Biochemist: What surface of the target does this binder cover?

Structural biologist: A patch of loops and neighboring helices on a TFIIS N-terminal domain-containing protein from Pentapetalae. All structures and effects on binding here are computed, not measured.

Biochemist: These are the sequences.

Target: MGYEDNPCVSGDEPRSPGDAPQAEKGEEDSEMKDLFKIGKKRKRNERSPAEITLLVENVMAVLEVTAEEDTDLNRQEKPAINKLKKLPLLTEVLSKKQLQLEFLDHGVLKLLKNWLEPLPDGSLPNINIRTEILRILNEFPIDLEQYDRREQLKKSGLGKVIMFLSKSHEENRLNRKLAKELVDKWG

Starting 68-residue minibinder: EDAFRRALRALQRARNADEFLEVFDEIKGWSPEALRRFAYRAANKPIPLELVELFEEFLEKILRRAEQ

Predicted structure:
Amino acid sequence: MGYEDNPCVSGDEPRSPGDAPQAEKGEEDSEMKDLFKIGKKRKRNERSPAEITLLVENVMAVLEVTAEEDTDLNRQEKPAINKLKKLPLLTEVLSKKQLQLEFLDHGVLKLLKNWLEPLPDGSLPNINIRTEILRILNEFPIDLEQYDRREQLKKSGLGKVIMFLSKSHEENRLNRKLAKELVDKWG
Amino acid sequence: EDAFRRALRALQRARNADEFLEVFDEIKGWSPEALRRFAYRAANKPIPLELVELFEEFLEKILRRAEQ
């Protein structure tokens, strides 16, 4: 797991007022960008396994909180756009081949299910979120010949959400097609 | 209801601050509940990703108006 005292935090934390959750989210974005730059500083050499694990752990935590925040906002009938704001981070990190296995090992399939599933009011997440995640999943290297990966996919609940989207009248034609391709592939 | 849908479509077409302001001007006279419901429903509209910060500011403006 890594160093707890420094879980990807830059050490620059001017916003530690117990009453400012919004400021924490802004600093998490900066911390994520700093971690991304740290990995790039080793351009001539590949990232070490410890650096990859630390990066993935921190990104997963940010993206998990993001989904929880939107769920809570939707429950309150408030606009929920935090996933939309963080979507570029999600697409950037999941496009990195060297990180993809580590993300799988850290439960990214369950994260993607949480991002993609209907909100508490029954509405679908923003169309940009659905489209980008469906595209990512169609390219993601899940080796279904491995029992552990098949069980991971099954236990994540992602397949049920994808099946639902493939048949939903509220989904657009492109996304239904992308979801159907996944259902067939994972089938 | 028709005005509500027309405003949502206008929002989906908005591409800059002036166009978001035009949508706000059309809806600013609505009841607080209608404004809150509009902001809630607007969050799921397909907005270009480069406009998300401006869109967030727009949603905040609607919610502030609903408090008046």

Each mutant is built on the incumbent, the best design so far, and compared with it. The binder's Tyr40, in helix 3, rests against target Glu77 and hydrogen-bonds to Asp121. Before I order Tyr40Asp, is it predicted to hurt binding?

Structural biologist: Yes, badly, leaving no reliable pose. Aspartate probably loses the ring's packing and brings a negative charge close to acidic target residues.

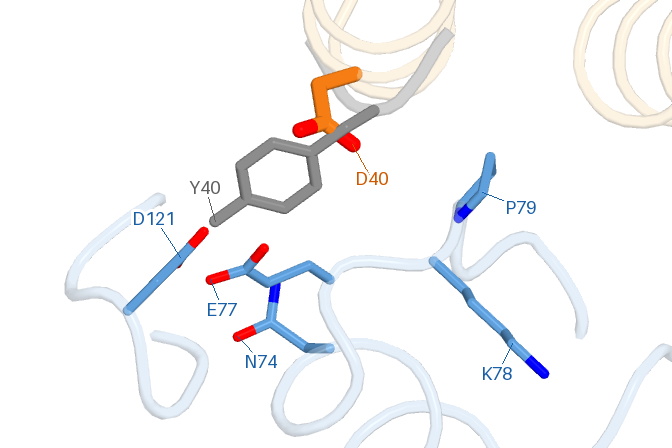
Tyr40Asp near target Glu77 and Asp121, with the old side chain gray, the new one orange and target residues blue. The close-ups each come from a single predicted structure, whose polar contacts are dashed; the text follows the consensus of the predictions, so the two can differ.

Biochemist: Binder Ala39 and Ala43 touch target Pro79, and the backbones of Ala43 and Ile47 bond to target Asn126 and Asn128, respectively. Does Ala39Pro/Ala43Val/Ile47Val make a weaker predicted binder?

Structural biologist: Much weaker, with no dependable placement. Proline may distort helix 3, but the mutations can't be separated.

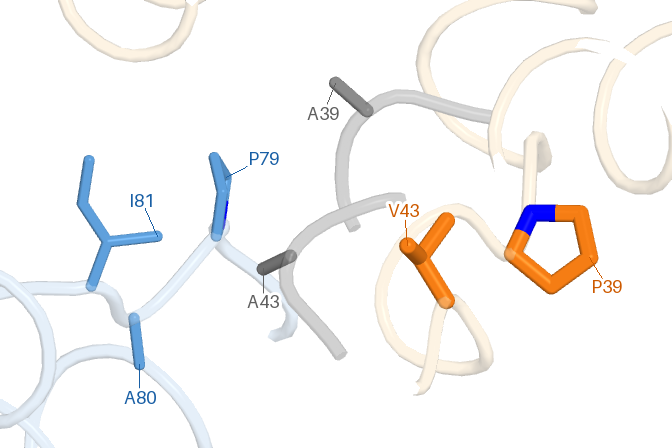
Ala43Val and Ala39Pro overlaid on the earlier pose, near target Pro79 and Ile81.

Biochemist: Val52, in binder helix 4, sits against target Leu84 and Lys85. Which way does predicted affinity move with Val52Ala?

Structural biologist: Sharply downward, and the docking becomes uncertain. Alanine is probably too short to fill that hydrophobic contact.

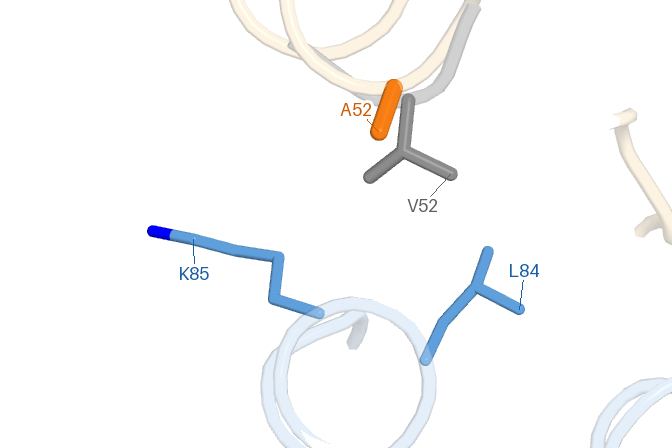
Val52Ala overlaid on the earlier pose, beside target Leu84 and Lys85.

Biochemist: Binder Ala43 meets target Pro79, while Leu49 meets Leu84, Leu87 and Asn128. Binder Glu56 touches Ile81 and forms a salt bridge with Lys85. Does Ala43Gly/Leu49Ile/Glu56Leu tighten or loosen the modelled complex?

Structural biologist: It loosens it greatly, with no trustworthy pose. Losing the charge pair could matter, as could glycine's flexibility.

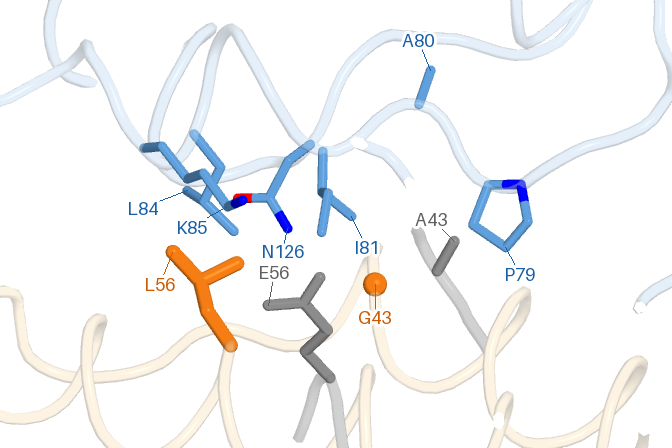
Glu56Leu and Ala43Gly near target Pro79, Ile81 and Lys85.

Biochemist: Binder Ile47 bonds to target Asn128, Leu59 covers Ile81, and Leu63 covers Pro79. Should I expect Ile47Leu/Leu59Phe/Leu63Ser to hurt binding?

Structural biologist: Yes, predicted binding suffers heavily, and the placement is unreliable. Serine may leave Pro79 uncovered, though any of these mutations could contribute.

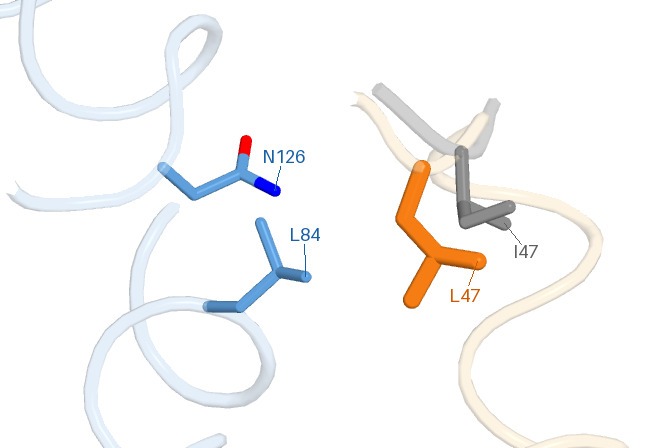
Ile47Leu near target Leu84 and Asn126.

Biochemist: Does Ile47Met alone, at that loop position bonded to target Asn128, weaken predicted binding?

Structural biologist: Yes. Its own backbone bond survives, but binder Ala43 loses its bond to target Asn126. Perhaps the longer, unbranched side chain shifts the loop.

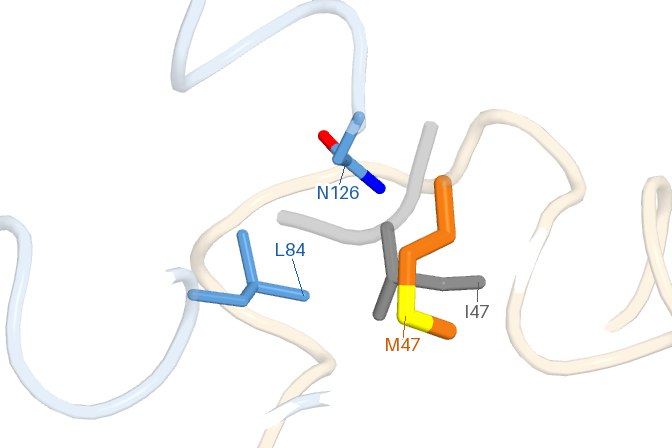
Ile47Met near target Leu84 and Asn126.

Biochemist: Binder Ala39 and Ala43 meet target Pro79, and Glu56 pairs with Lys85. Where does computed affinity go with Ala39Pro/Ala43Leu/Glu56His?

Structural biologist: Far down, without a settled pose. Helix distortion, crowding and a lost salt bridge are all plausible.

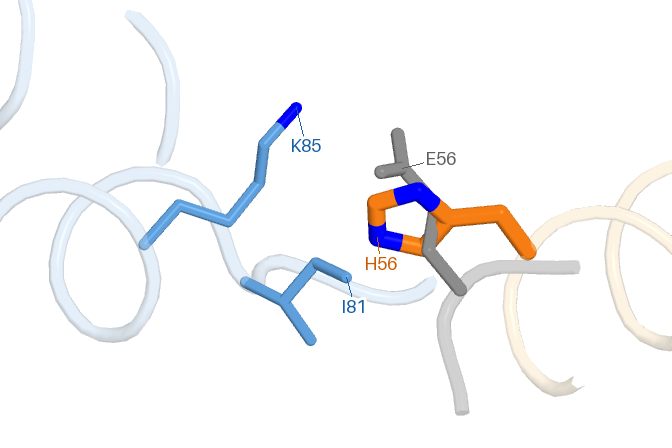
Glu56His overlaid on the earlier pose, beside target Ile81 and Lys85.

Biochemist: Does Ala43Tyr, where the binder touches target Pro79 and Asn126, tighten or loosen the modelled complex?

Structural biologist: It loosens it severely, leaving no credible docking. The helix probably lies too close to the target here to admit a ring.

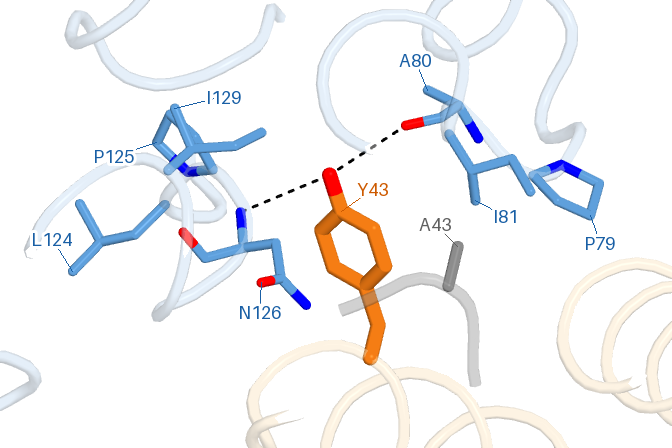
Ala43Tyr among target Pro79, Ile81 and Asn126.

Biochemist: Binder Asn44 grazes the target from Ser123 to Ile127, while Ile27 and Lys61 have no lasting contact. Before I order Ile27Val/Asn44His/Lys61Arg, is it expected to hurt binding?

Structural biologist: Yes, predicted binding suffers. His44 only brushes the target around Leu119 and Ser123, the other two still don't engage, and binder Ala43 loses its bond to Asn126. That loss may matter, but its cause is unclear.

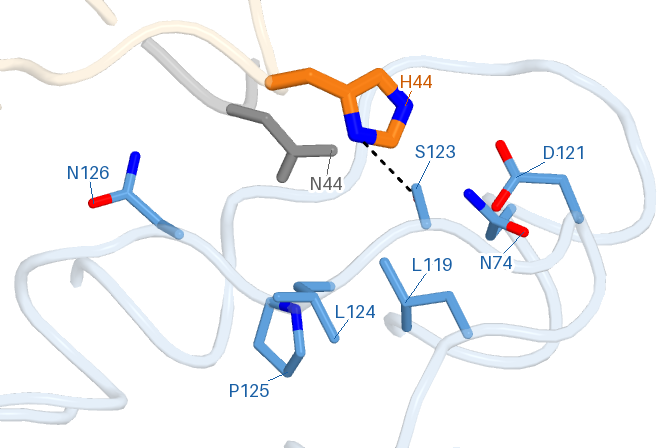
Asn44His near target Leu119, Ser123 and Asn126.

Biochemist: Binder Tyr40 meets target Glu77 and Asp121, Lys45's backbone bonds to Asn126, and Val52 meets Leu84 and Lys85. Is Tyr40Ser/Lys45His/Val52Asn a weaker predicted binder?

Structural biologist: Far weaker, with no reliable pose. It alters two positions that already look sensitive, plausibly sacrificing packing at both.

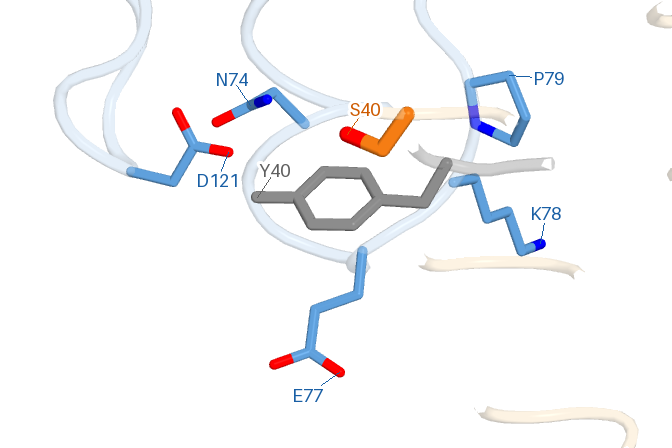
Tyr40Ser near target Asn74, Glu77 and Asp121.

Biochemist: Binder Asn44 only skims the target around Ser123. Which way does predicted affinity move with Asn44Phe?

Structural biologist: Strongly upward, making this the incumbent. Phe44 settles against target Leu119 and Ser123, and binder Tyr40 gains a hydrogen bond to target Asn74. The nonpolar ring likely covers surface that asparagine left poorly filled.

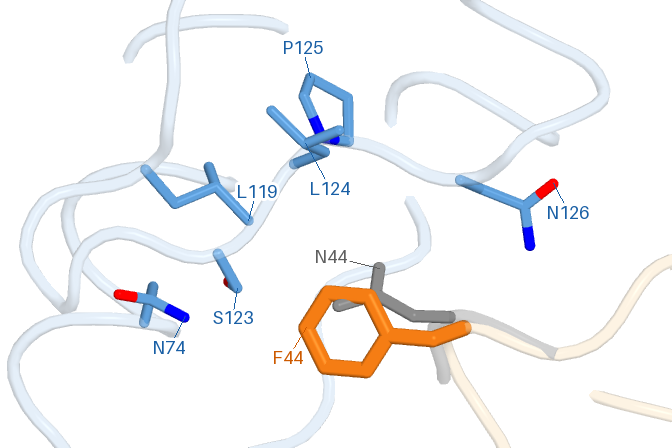
Asn44Phe near target Asn74, Leu119 and Ser123.

Biochemist: Binder Lys45 bonds to target Asn126, and both Val52 and Glu56 meet Lys85. Does Lys45Phe/Val52Leu/Glu56Arg tighten or loosen the modelled complex?

Structural biologist: It loosens it drastically, and the pose is uncertain. Arginine may repel Lys85, though the other enlarged side chains could also interfere.

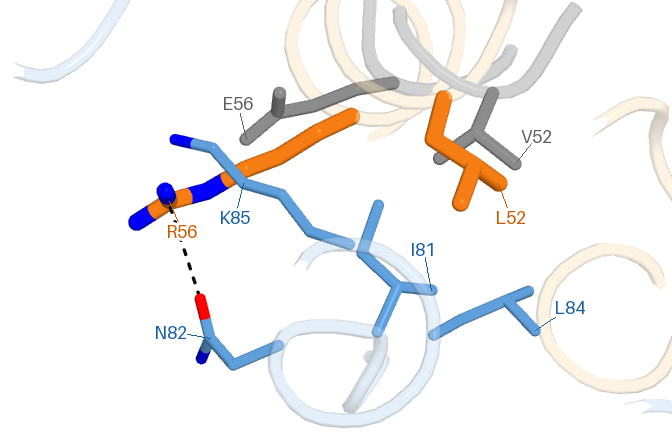
Glu56Arg and Val52Leu near target Ile81, Leu84 and Lys85.

Biochemist: Binder Ile47 bonds to target Asn128, Leu49 now rests on Leu87, and Glu56 pairs with Lys85. Should I expect Ile47Pro/Leu49Pro/Glu56Lys to hurt binding?

Structural biologist: Yes, the predicted loss is large, with no dependable docking. Proline restricts the backbone and lacks an amide hydrogen, and the charge reversal may add repulsion.

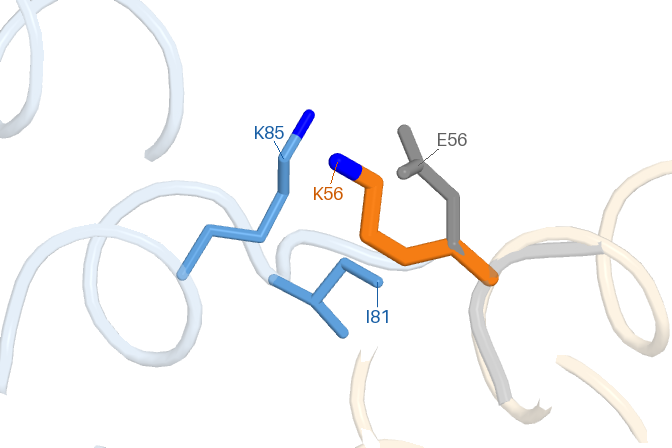
Glu56Lys overlaid on the earlier pose, beside target Ile81 and Lys85.

Biochemist: Ile62, in binder helix 4, has no persistent target contact. Does Ile62Leu weaken predicted binding?

Structural biologist: No, it's essentially unchanged, and the incumbent stays. Leucine doesn't engage the target either, which probably explains it.

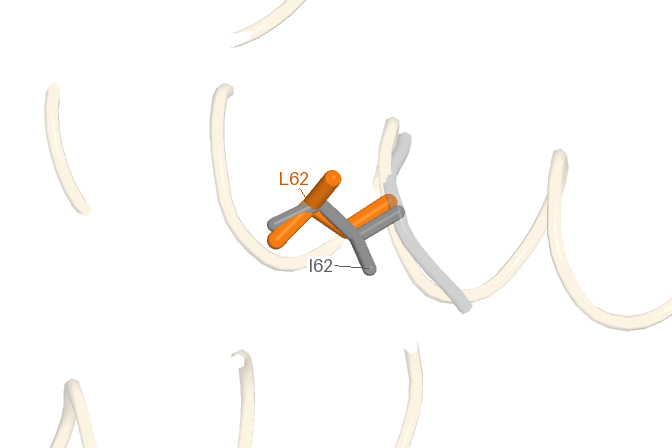
Ile62Leu, with no target residue close enough to be drawn.

Biochemist: The binder's Lys45 and Ile47 make backbone bonds to target Asn126 and Asn128, and Phe55 leans on Ile81. Where does computed affinity go with Lys45Ala/Ile47Val/Phe55Leu?

Structural biologist: Upward, so all three join Phe44 in the incumbent. Both bonds persist, and Phe44's backbone gains one to Asn126. Leu55 only grazes target Ile81 and Leu84, and binder Pro46 loses its contact with target Ile127. Smaller side chains may let the loop seat better, but no single mutation can be credited.

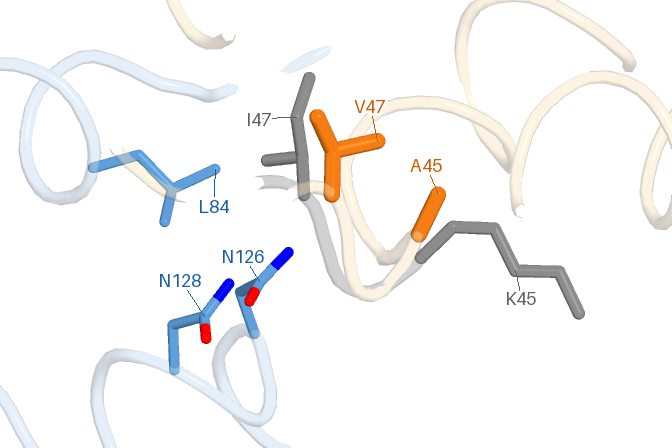
Lys45Ala and Ile47Val near target Leu84, Asn126 and Asn128.

Biochemist: Binder Phe44 meets target Leu119, Ser123 and Asn126, Leu49 meets Leu87 and Asn128, and Val52 meets Leu84 and Lys85. Does Phe44Tyr/Leu49Val/Val52Ala tighten or loosen the modelled complex?

Structural biologist: It loosens it greatly, with no credible placement. Val52Ala may suffice, given its earlier result, so this says little about tyrosine.

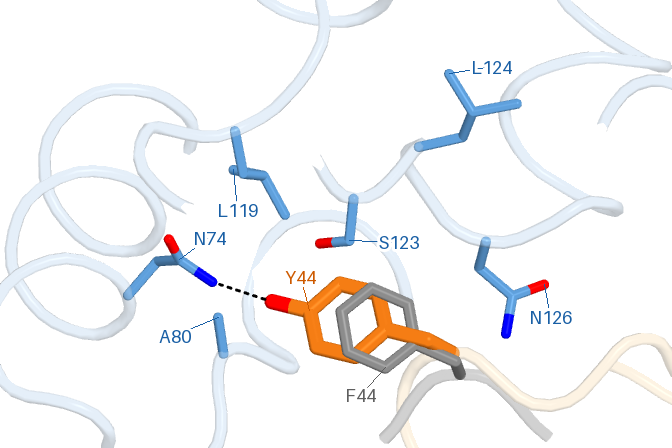
Phe44Tyr near target Leu119, Ser123 and Asn126.

Biochemist: And is Val52Ala alone, still facing target Leu84 and Lys85, predicted to hurt this incumbent?

Structural biologist: Yes, severely, again without a reliable pose. Gains elsewhere apparently can't replace valine's packing.

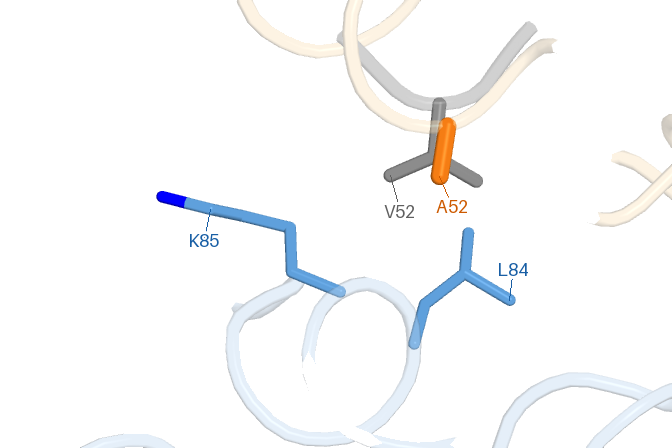
Val52Ala beside target Leu84 and Lys85.

Biochemist: Which design is best overall?

Structural biologist: Asn44Phe/Lys45Ala/Ile47Val/Phe55Leu. It is predicted to bind far better than the starting design, with a confidently modelled interface.

Final sequence: EDAFRRALRALQRARNADEFLEVFDEIKGWSPEALRRFAYRAAFAPVPLELVELLEEFLEKILRRAEQ

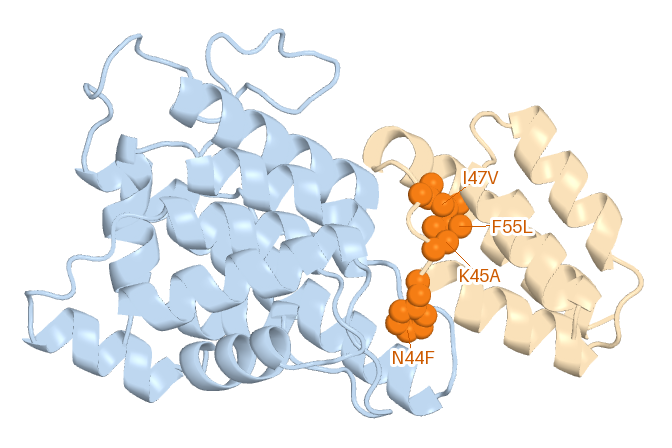
The whole final complex, with the target pale blue, the binder pale orange and side chains that differ from the start as orange spheres.

Biochemist: What does this target want from a binder?

Structural biologist: On binder helix 3, the predictions favor Tyr40 hydrogen-bonding to target Asn74 and Asp121, a small Ala43 against Pro79, and a nonpolar ring at 44 against Leu119 and Ser123. The backbone from 43 to 47 holds target Asn126 and Asn128, and compact Ala45 and Val47 suit it, at least alongside Leu55.

On helix 4, they favor Val52 against target Leu84 and Lys85. They also support keeping Glu56 paired with Lys85, and leucines at 49, 59 and 63 over Leu87, Ile81 and Pro79, though those positions change only in combinations.

They argue against aspartate at 40, a bulky ring at 43, methionine at 47 and alanine at 52. More tentatively, avoid new prolines in the interface and positive charge facing target Lys85.